The target is ZapA, a cell division protein from a gammaproteobacterium. The site is a largely helical surface that includes a short loop, and the binder is an antibody Fv, numbered sequentially along each chain (VH and VL). All structures and binding outcomes here are model predictions, and none is an experimental measurement.

Target sequence: MSAETVTLHILGKAYHVTSPADEVEALKATAQELDRRMHQVRDGSRVLDNERVAVMVALNALHESRALEQNVGDADGLREQLDALAERVAASVAEHLPAADS

Starting design: VH: QVQLQESGPGLVKPSETLSVTCTVSGGFSSSSYYVYGWIRQPPGKGLEWIGSIESSGSTNYNPSLKSRVTISVDTSKNQFSLKLSSVTAADTAVYYCARADVGNRPFFPEPVAVYFHHWGQGTLVTVSS VL: DIQMTQSPSTLSASVGDSVTITCRASQSINNDLAWYQQKPGKAPKLLIYKASTLYSGVPSRFSGSGSGTEFTLTISSLQPDDFATYYCQQAGSPLLTFGQGTKLEIK

Initially, VH CDR-H3 makes most of the contacts, reaching from the target's loop at Arg46 to helical residues such as Val41, Met56 and Asn60. VL lies against target Asp43 and Arg46.

## Design 1: VH Pro111

VH p.Pro111Trp is predicted to be damaging. The CDR-H3 proline rests against target Arg46, and their backbones share a hydrogen bond. The tryptophan design cannot be placed reliably, so its contacts are unknown, but the indole may be too bulky for this close approach.

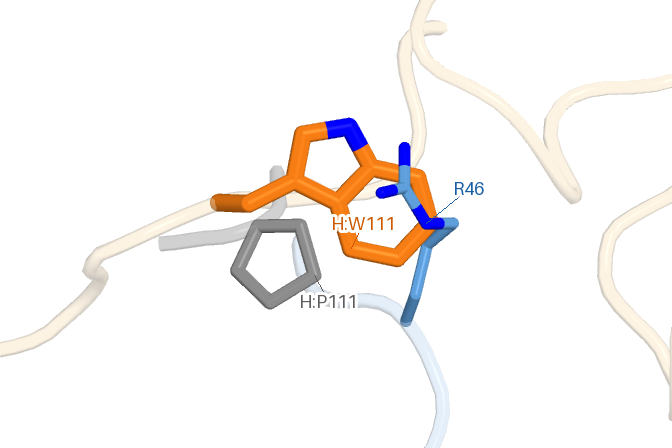
VH p.Pro111Trp is overlaid on the earlier pose near target Arg46, with the old side chain gray, the new one orange and the target blue. Only one of the repeated predictions is pictured each time, with dashes for its possible hydrogen bonds; the description keeps to bonds found in a majority of the models.

## Design 2: VH Pro109

With VH p.Pro109Glu, the Fv is predicted to bind more weakly. The CDR-H3 proline sits against target Val41 and Met56, while the glutamate leaves the binding orientation uncertain. These nonpolar neighbours probably make poor partners for a carboxylate.

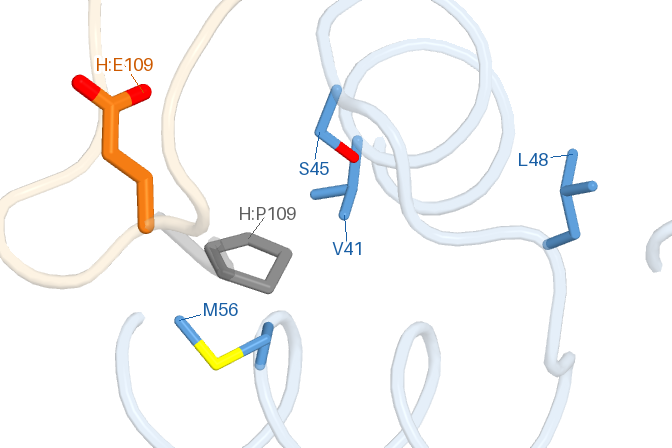
VH p.Pro109Glu is shown with target Val41, Ser45, Leu48 and Met56.

## Design 3: VH Phe107 and VL Tyr49

Together, VH p.Phe107Ile and VL p.Tyr49Leu are expected to reduce affinity. Phe107, in CDR-H3, contacts target Leu59, Asn60 and His63 and hydrogen-bonds to Asn60 through its backbone. Framework Tyr49 lies against target Asp43. No dependable complex emerges, and the loss of either flat aromatic surface could be responsible.

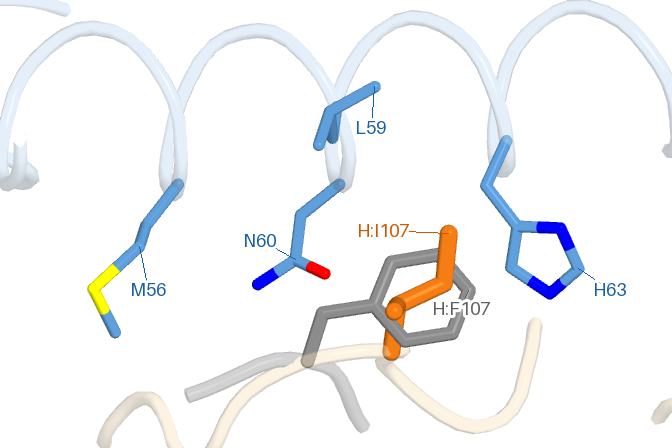
VH p.Phe107Ile is shown with target Met56, Leu59, Asn60 and His63.

## Design 4: VH Pro106

Weaker binding is predicted for VH p.Pro106Tyr. This CDR-H3 proline only grazes target Asn60 and His63, and the tyrosine design has no trustworthy placement. Because proline restricts backbone rotation, its value may lie in shaping the loop.

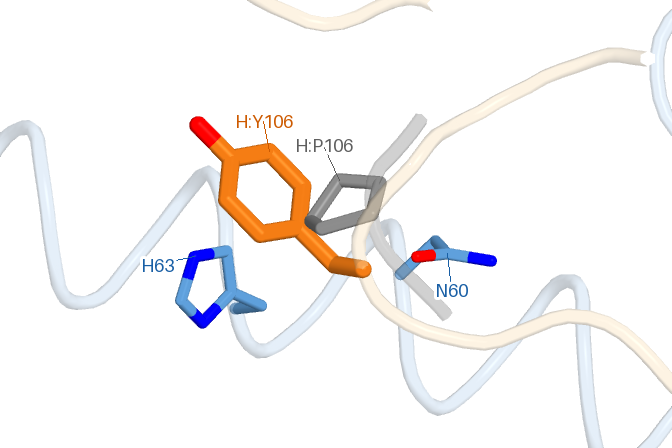
VH p.Pro106Tyr is shown with target Asn60 and His63.

## Design 5: VH Pro109

VH p.Pro109Val is predicted to be damaging. Valine is small and nonpolar, and might seem a fair substitute against target Val41 and Met56, yet the modelled complex becomes unreliable. Hydrophobicity alone therefore appears insufficient.

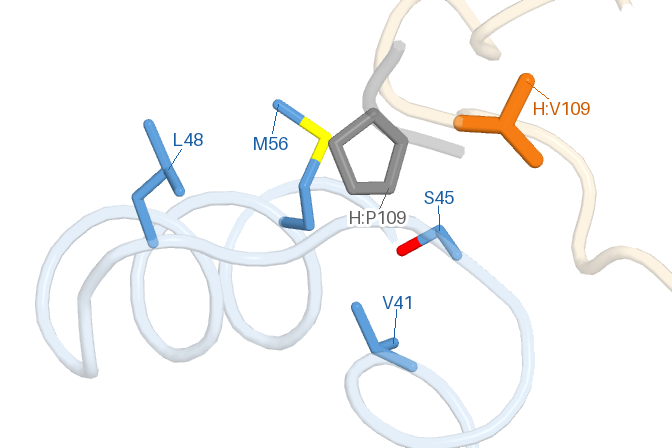
VH p.Pro109Val is shown with target Val41, Ser45, Leu48 and Met56.

## Design 6: VL Ser93

VL p.Ser93Ala is predicted to be tolerated, with little change in binding. Serine and alanine both just brush target Arg46 from CDR-L3, suggesting that the hydroxyl contributes little. The edit is not carried forward.

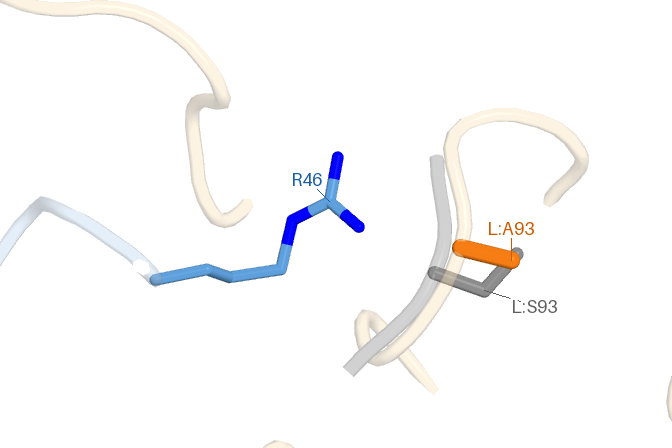
VL p.Ser93Ala is shown with target Arg46.

## Design 7: VH Pro109

VH p.Pro109Phe is expected to reduce affinity. It offers a larger nonpolar surface to target Val41 and Met56, but gives no credible binding arrangement. With charged, branched and aromatic replacements all unfavourable, proline's compact ring and constrained backbone probably both matter.

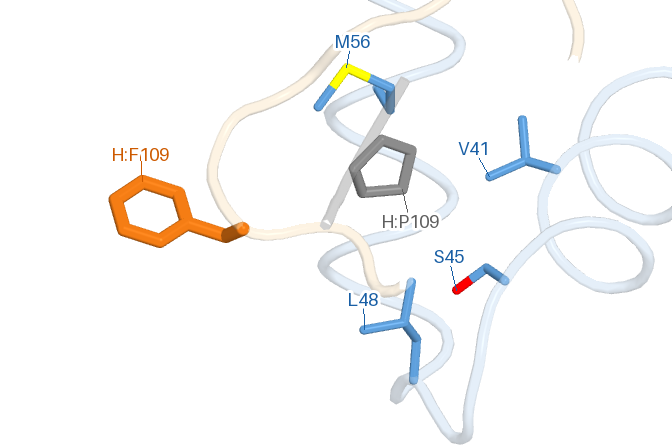
VH p.Pro109Phe is overlaid on the earlier pose near target Val41, Ser45, Leu48 and Met56.

## Design 8: VL Gly92

The design carrying VL p.Gly92Trp is predicted to bind more weakly. The CDR-L3 glycine makes marginal contact with target Arg46, and the tryptophan's contacts cannot be established. The large ring may crowd the target's loop, or CDR-L3 may need glycine's backbone freedom.

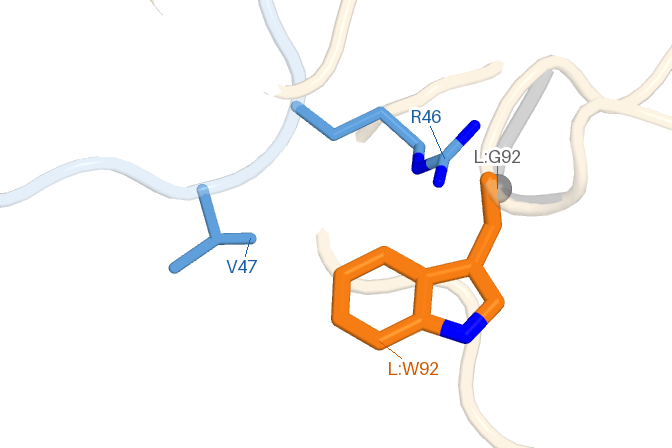
VL p.Gly92Trp is overlaid on the earlier pose near target Arg46 and Val47.

## Design 9: VH Glu110 and VL Asp32

The pairing of VH p.Glu110Ser with VL p.Asp32Leu is predicted to be damaging. Glu110, in CDR-H3, has no consistent target contact, whereas Asp32, in CDR-L1, lies against target Arg46. Removing two negative charges may weaken attraction to this arginine-bearing surface, but the resulting pose is doubtful and the edits cannot be separated. The starting Fv remains the best design so far.

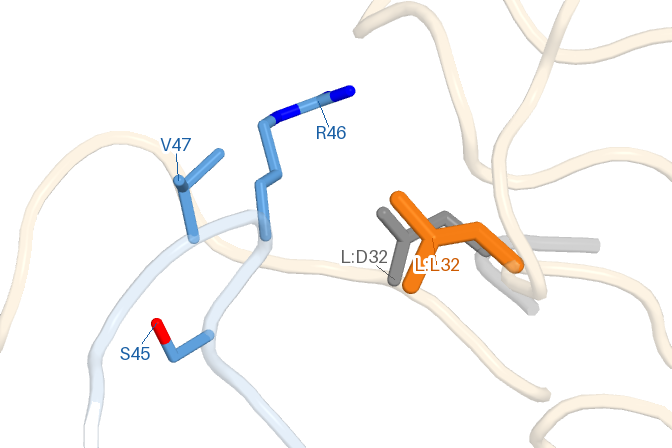
VL p.Asp32Leu is shown with target Ser45, Arg46 and Val47.

## Design 10: VH Val102 and VL Asp32

VH p.Val102Leu combined with VL p.Asp32Tyr is expected to enhance affinity greatly. In CDR-H3, valine's packing against target Gly44 gives way to leucine's glancing contact with Gln40 and Gly44. The tyrosine meets target Arg46, as the aspartate does. Elsewhere, salt bridges form from VH Arg105 to target Glu33 and from VL Lys50 to target Asp43, and the VH Glu110 backbone hydrogen-bonds to target Arg52.

An aromatic face can pair well with arginine's flat, charged group, which is a plausible explanation, although neither edit is tested alone. Both are carried forward in the best design so far.

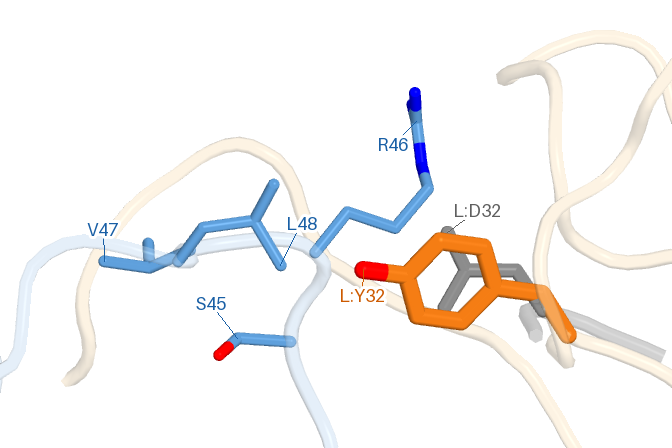
VL p.Asp32Tyr is shown with target Ser45, Arg46, Val47 and Leu48.

## Design 11: VH Glu110 and VL Tyr49

Much weaker binding is predicted when VH p.Glu110Asp accompanies VL p.Tyr49Leu. The glutamate's backbone bonds to target Arg52 and the tyrosine rests on target Asp43, but neither contact can be assessed in the poorly defined new complex. Both designs containing VL Leu49 fare worse, which casts suspicion on it, though each includes a second edit.

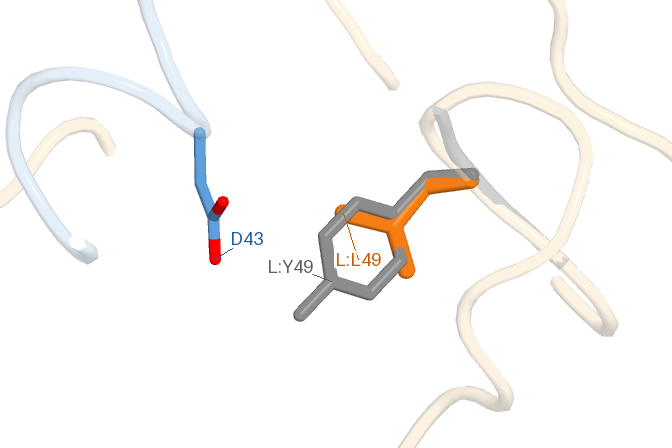
VL p.Tyr49Leu is overlaid on the earlier pose near target Asp43.

## Design 12: VH Phe108

VH p.Phe108Leu is predicted to be severely damaging. This CDR-H3 ring covers target Val41, Gly44 and Ser45, and with leucine the Fv finds no convincing position. Glycine leaves the target's backbone exposed, a surface that a flat ring probably covers better than a branched chain.

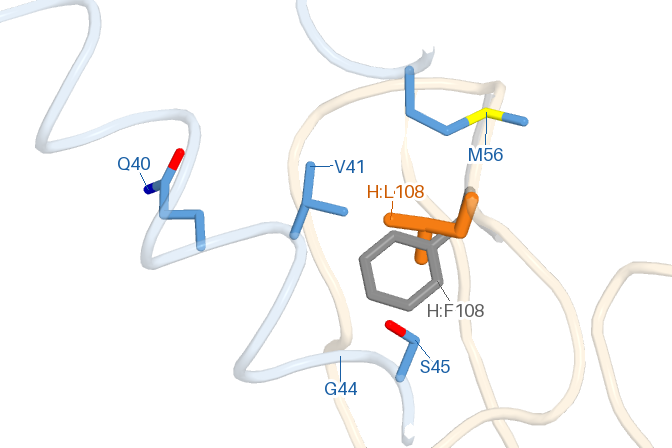
VH p.Phe108Leu is shown with target Gln40, Val41, Gly44, Ser45 and Met56.

## Design 13: VH Arg105

With VH p.Arg105Met, the Fv is predicted to bind more tightly. The CDR-H3 arginine forms salt bridges with target Glu33 and Glu64, but also lies near the like charges of Arg36 and Arg37. Methionine keeps the packing against target Arg37 and Asn60 and adds Val41. VH Asn104 gains hydrogen bonds to target Gln40, which VH Phe108 now also contacts, while VH Phe107 loses target Leu59.

Relief of repulsion and closer packing apparently outweigh the lost salt bridges. The edit joins the best design so far.

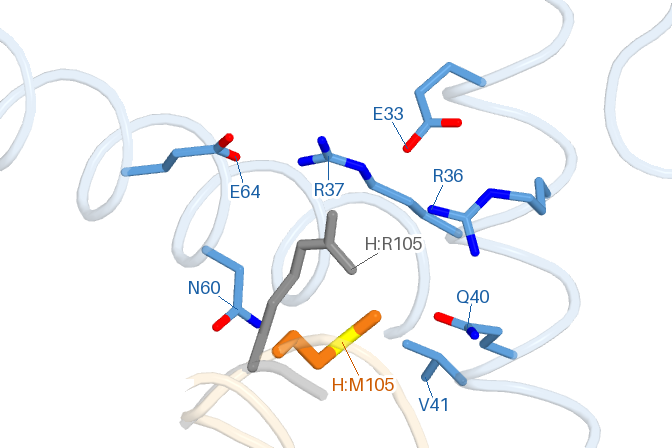
VH p.Arg105Met is shown with target Glu33, Arg36, Arg37, Gln40, Val41, Asn60 and Glu64.

## Design 14: VH Phe107

VH p.Phe107Tyr is expected to leave affinity essentially unchanged. Both rings lie against target Asn60 and His63, and the backbone bond to Asn60 persists, although VH Met105 loses contact with target Arg37. The hydroxyl seems to fit without adding a useful interaction, and phenylalanine is retained.

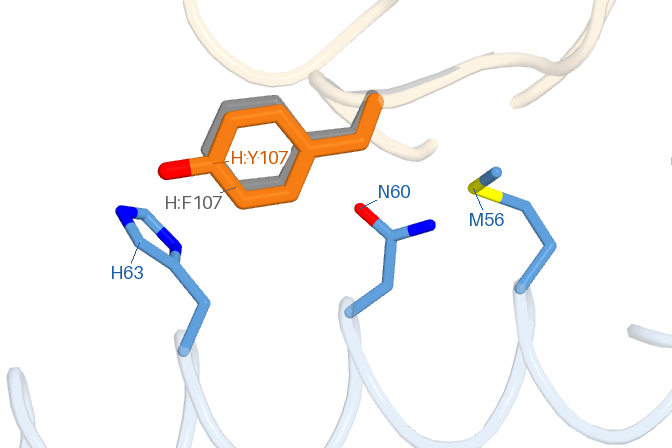
VH p.Phe107Tyr is shown with target Met56, Asn60 and His63.

## Design 15: VH Pro106 and Tyr115

Jointly, VH p.Pro106Gln and p.Tyr115Gly are expected to reduce affinity sharply. Glutamine turns proline's faint contacts into packing on target His63 and a backbone bond to Asn60, while glycine gives up tyrosine's slight contact with target Asp43. VH Asn104 loses a bond to target Gln40, and VH Glu110 loses its bond to Arg52. The backbone pairing with target Arg46 shifts from VH Pro111 to Glu110, and VH Val112 now pairs with Gly44.

This rearrangement suggests that one or both edits disturb the shape of CDR-H3, at a cost exceeding the local gains.

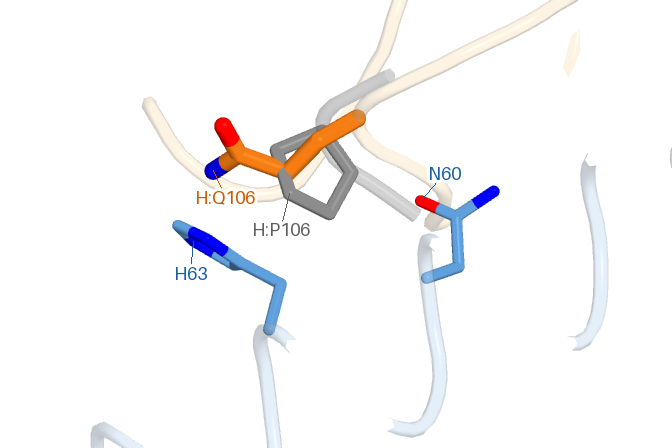
VH p.Pro106Gln is shown with target Asn60 and His63.

## Design 16: VH Pro111

VH p.Pro111Asp is predicted to be advantageous. Aspartate preserves proline's packing and backbone pairing with target Arg46. VH Pro109 takes over contact with target Ser45 from VH Phe108, while backbone bonds from VH Glu110 to target Arg52 and from VL Ala91 to target Arg46 disappear.

These contacts do not clearly explain the gain. Unlike tryptophan, aspartate is compact and may attract the arginine, although no salt bridge is modelled. The best design so far now includes this edit.

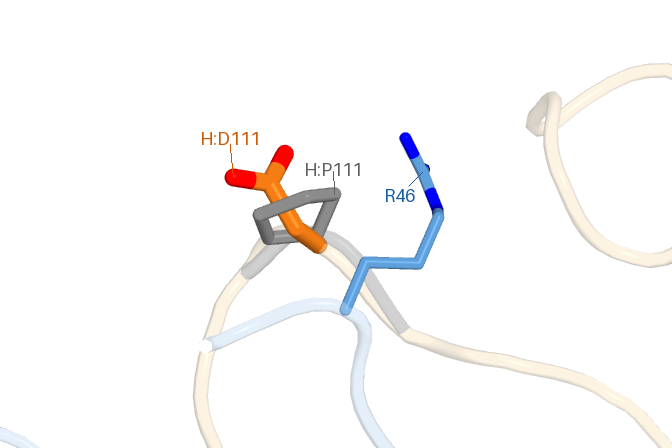
VH p.Pro111Asp is shown with target Arg46.

## Design 17: VH Asn104 and Phe107

The design with VH p.Asn104Pro and p.Phe107Trp is predicted to bind more weakly. In CDR-H3, proline trades asparagine's hydrogen bonds to target Gln40 for a slight touch. Tryptophan keeps the His63 contact and the backbone bond to Asn60, but packs against target Leu59 in place of Asn60. VL Ala91 regains its bond to target Arg46. Losing the Gln40 bonds is a plausible cost, though the larger ring may also contribute.

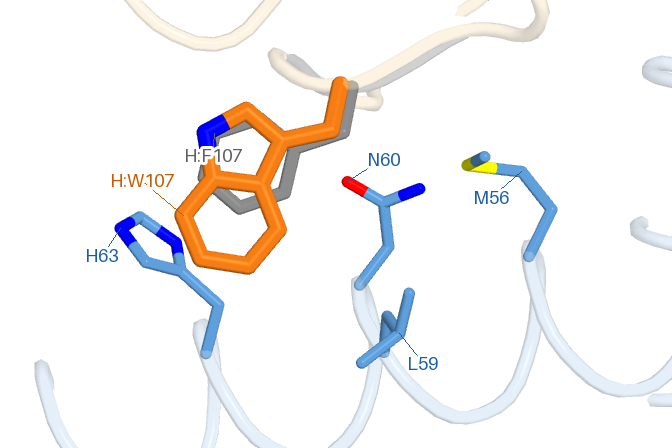
VH p.Phe107Trp is shown with target Met56, Leu59, Asn60 and His63.

## The resulting interface

Design 16 is the overall best, carrying VH p.Val102Leu, p.Arg105Met and p.Pro111Asp with VL p.Asp32Tyr. Its interface is modelled with confidence, and it is predicted to bind much more tightly than the starting Fv.

Final sequence: VH: QVQLQESGPGLVKPSETLSVTCTVSGGFSSSSYYVYGWIRQPPGKGLEWIGSIESSGSTNYNPSLKSRVTISVDTSKNQFSLKLSSVTAADTAVYYCARADLGNMPFFPEDVAVYFHHWGQGTLVTVSS VL: DIQMTQSPSTLSASVGDSVTITCRASQSINNYLAWYQQKPGKAPKLLIYKASTLYSGVPSRFSGSGSGTEFTLTISSLQPDDFATYYCQQAGSPLLTFGQGTKLEIK

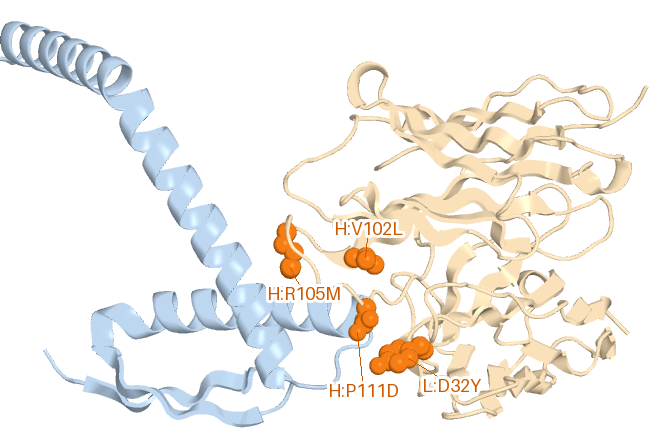
The final complex is shown with the target pale blue, the binder pale orange and the changed side chains as orange spheres.

On the target's helices, the predictions favour a neutral, flexible methionine at VH 105 beside Arg37, a flat ring at VH 108 over Val41 and Gly44, and proline at VH 109 against Val41 and Met56. Phenylalanine or tyrosine suits VH 107 at Asn60 and His63. VH Asn104 supplies hydrogen bonds to Gln40, and VH Pro106 appears worth keeping for loop shape.

At the target's loop and the adjoining helix end, the favoured design bonds to Arg46 and Gly44 through the backbone of VH 111 to 113. It sets a small acidic residue at VH 111 and a tyrosine at VL 32 against Arg46, while VL Tyr49 and Lys50 meet Asp43. The predictions argue against tryptophan at VH 111 or VL 92, positive charge near target Arg36 and Arg37, and replacing VH Phe108 or Pro109 merely with another hydrophobic residue.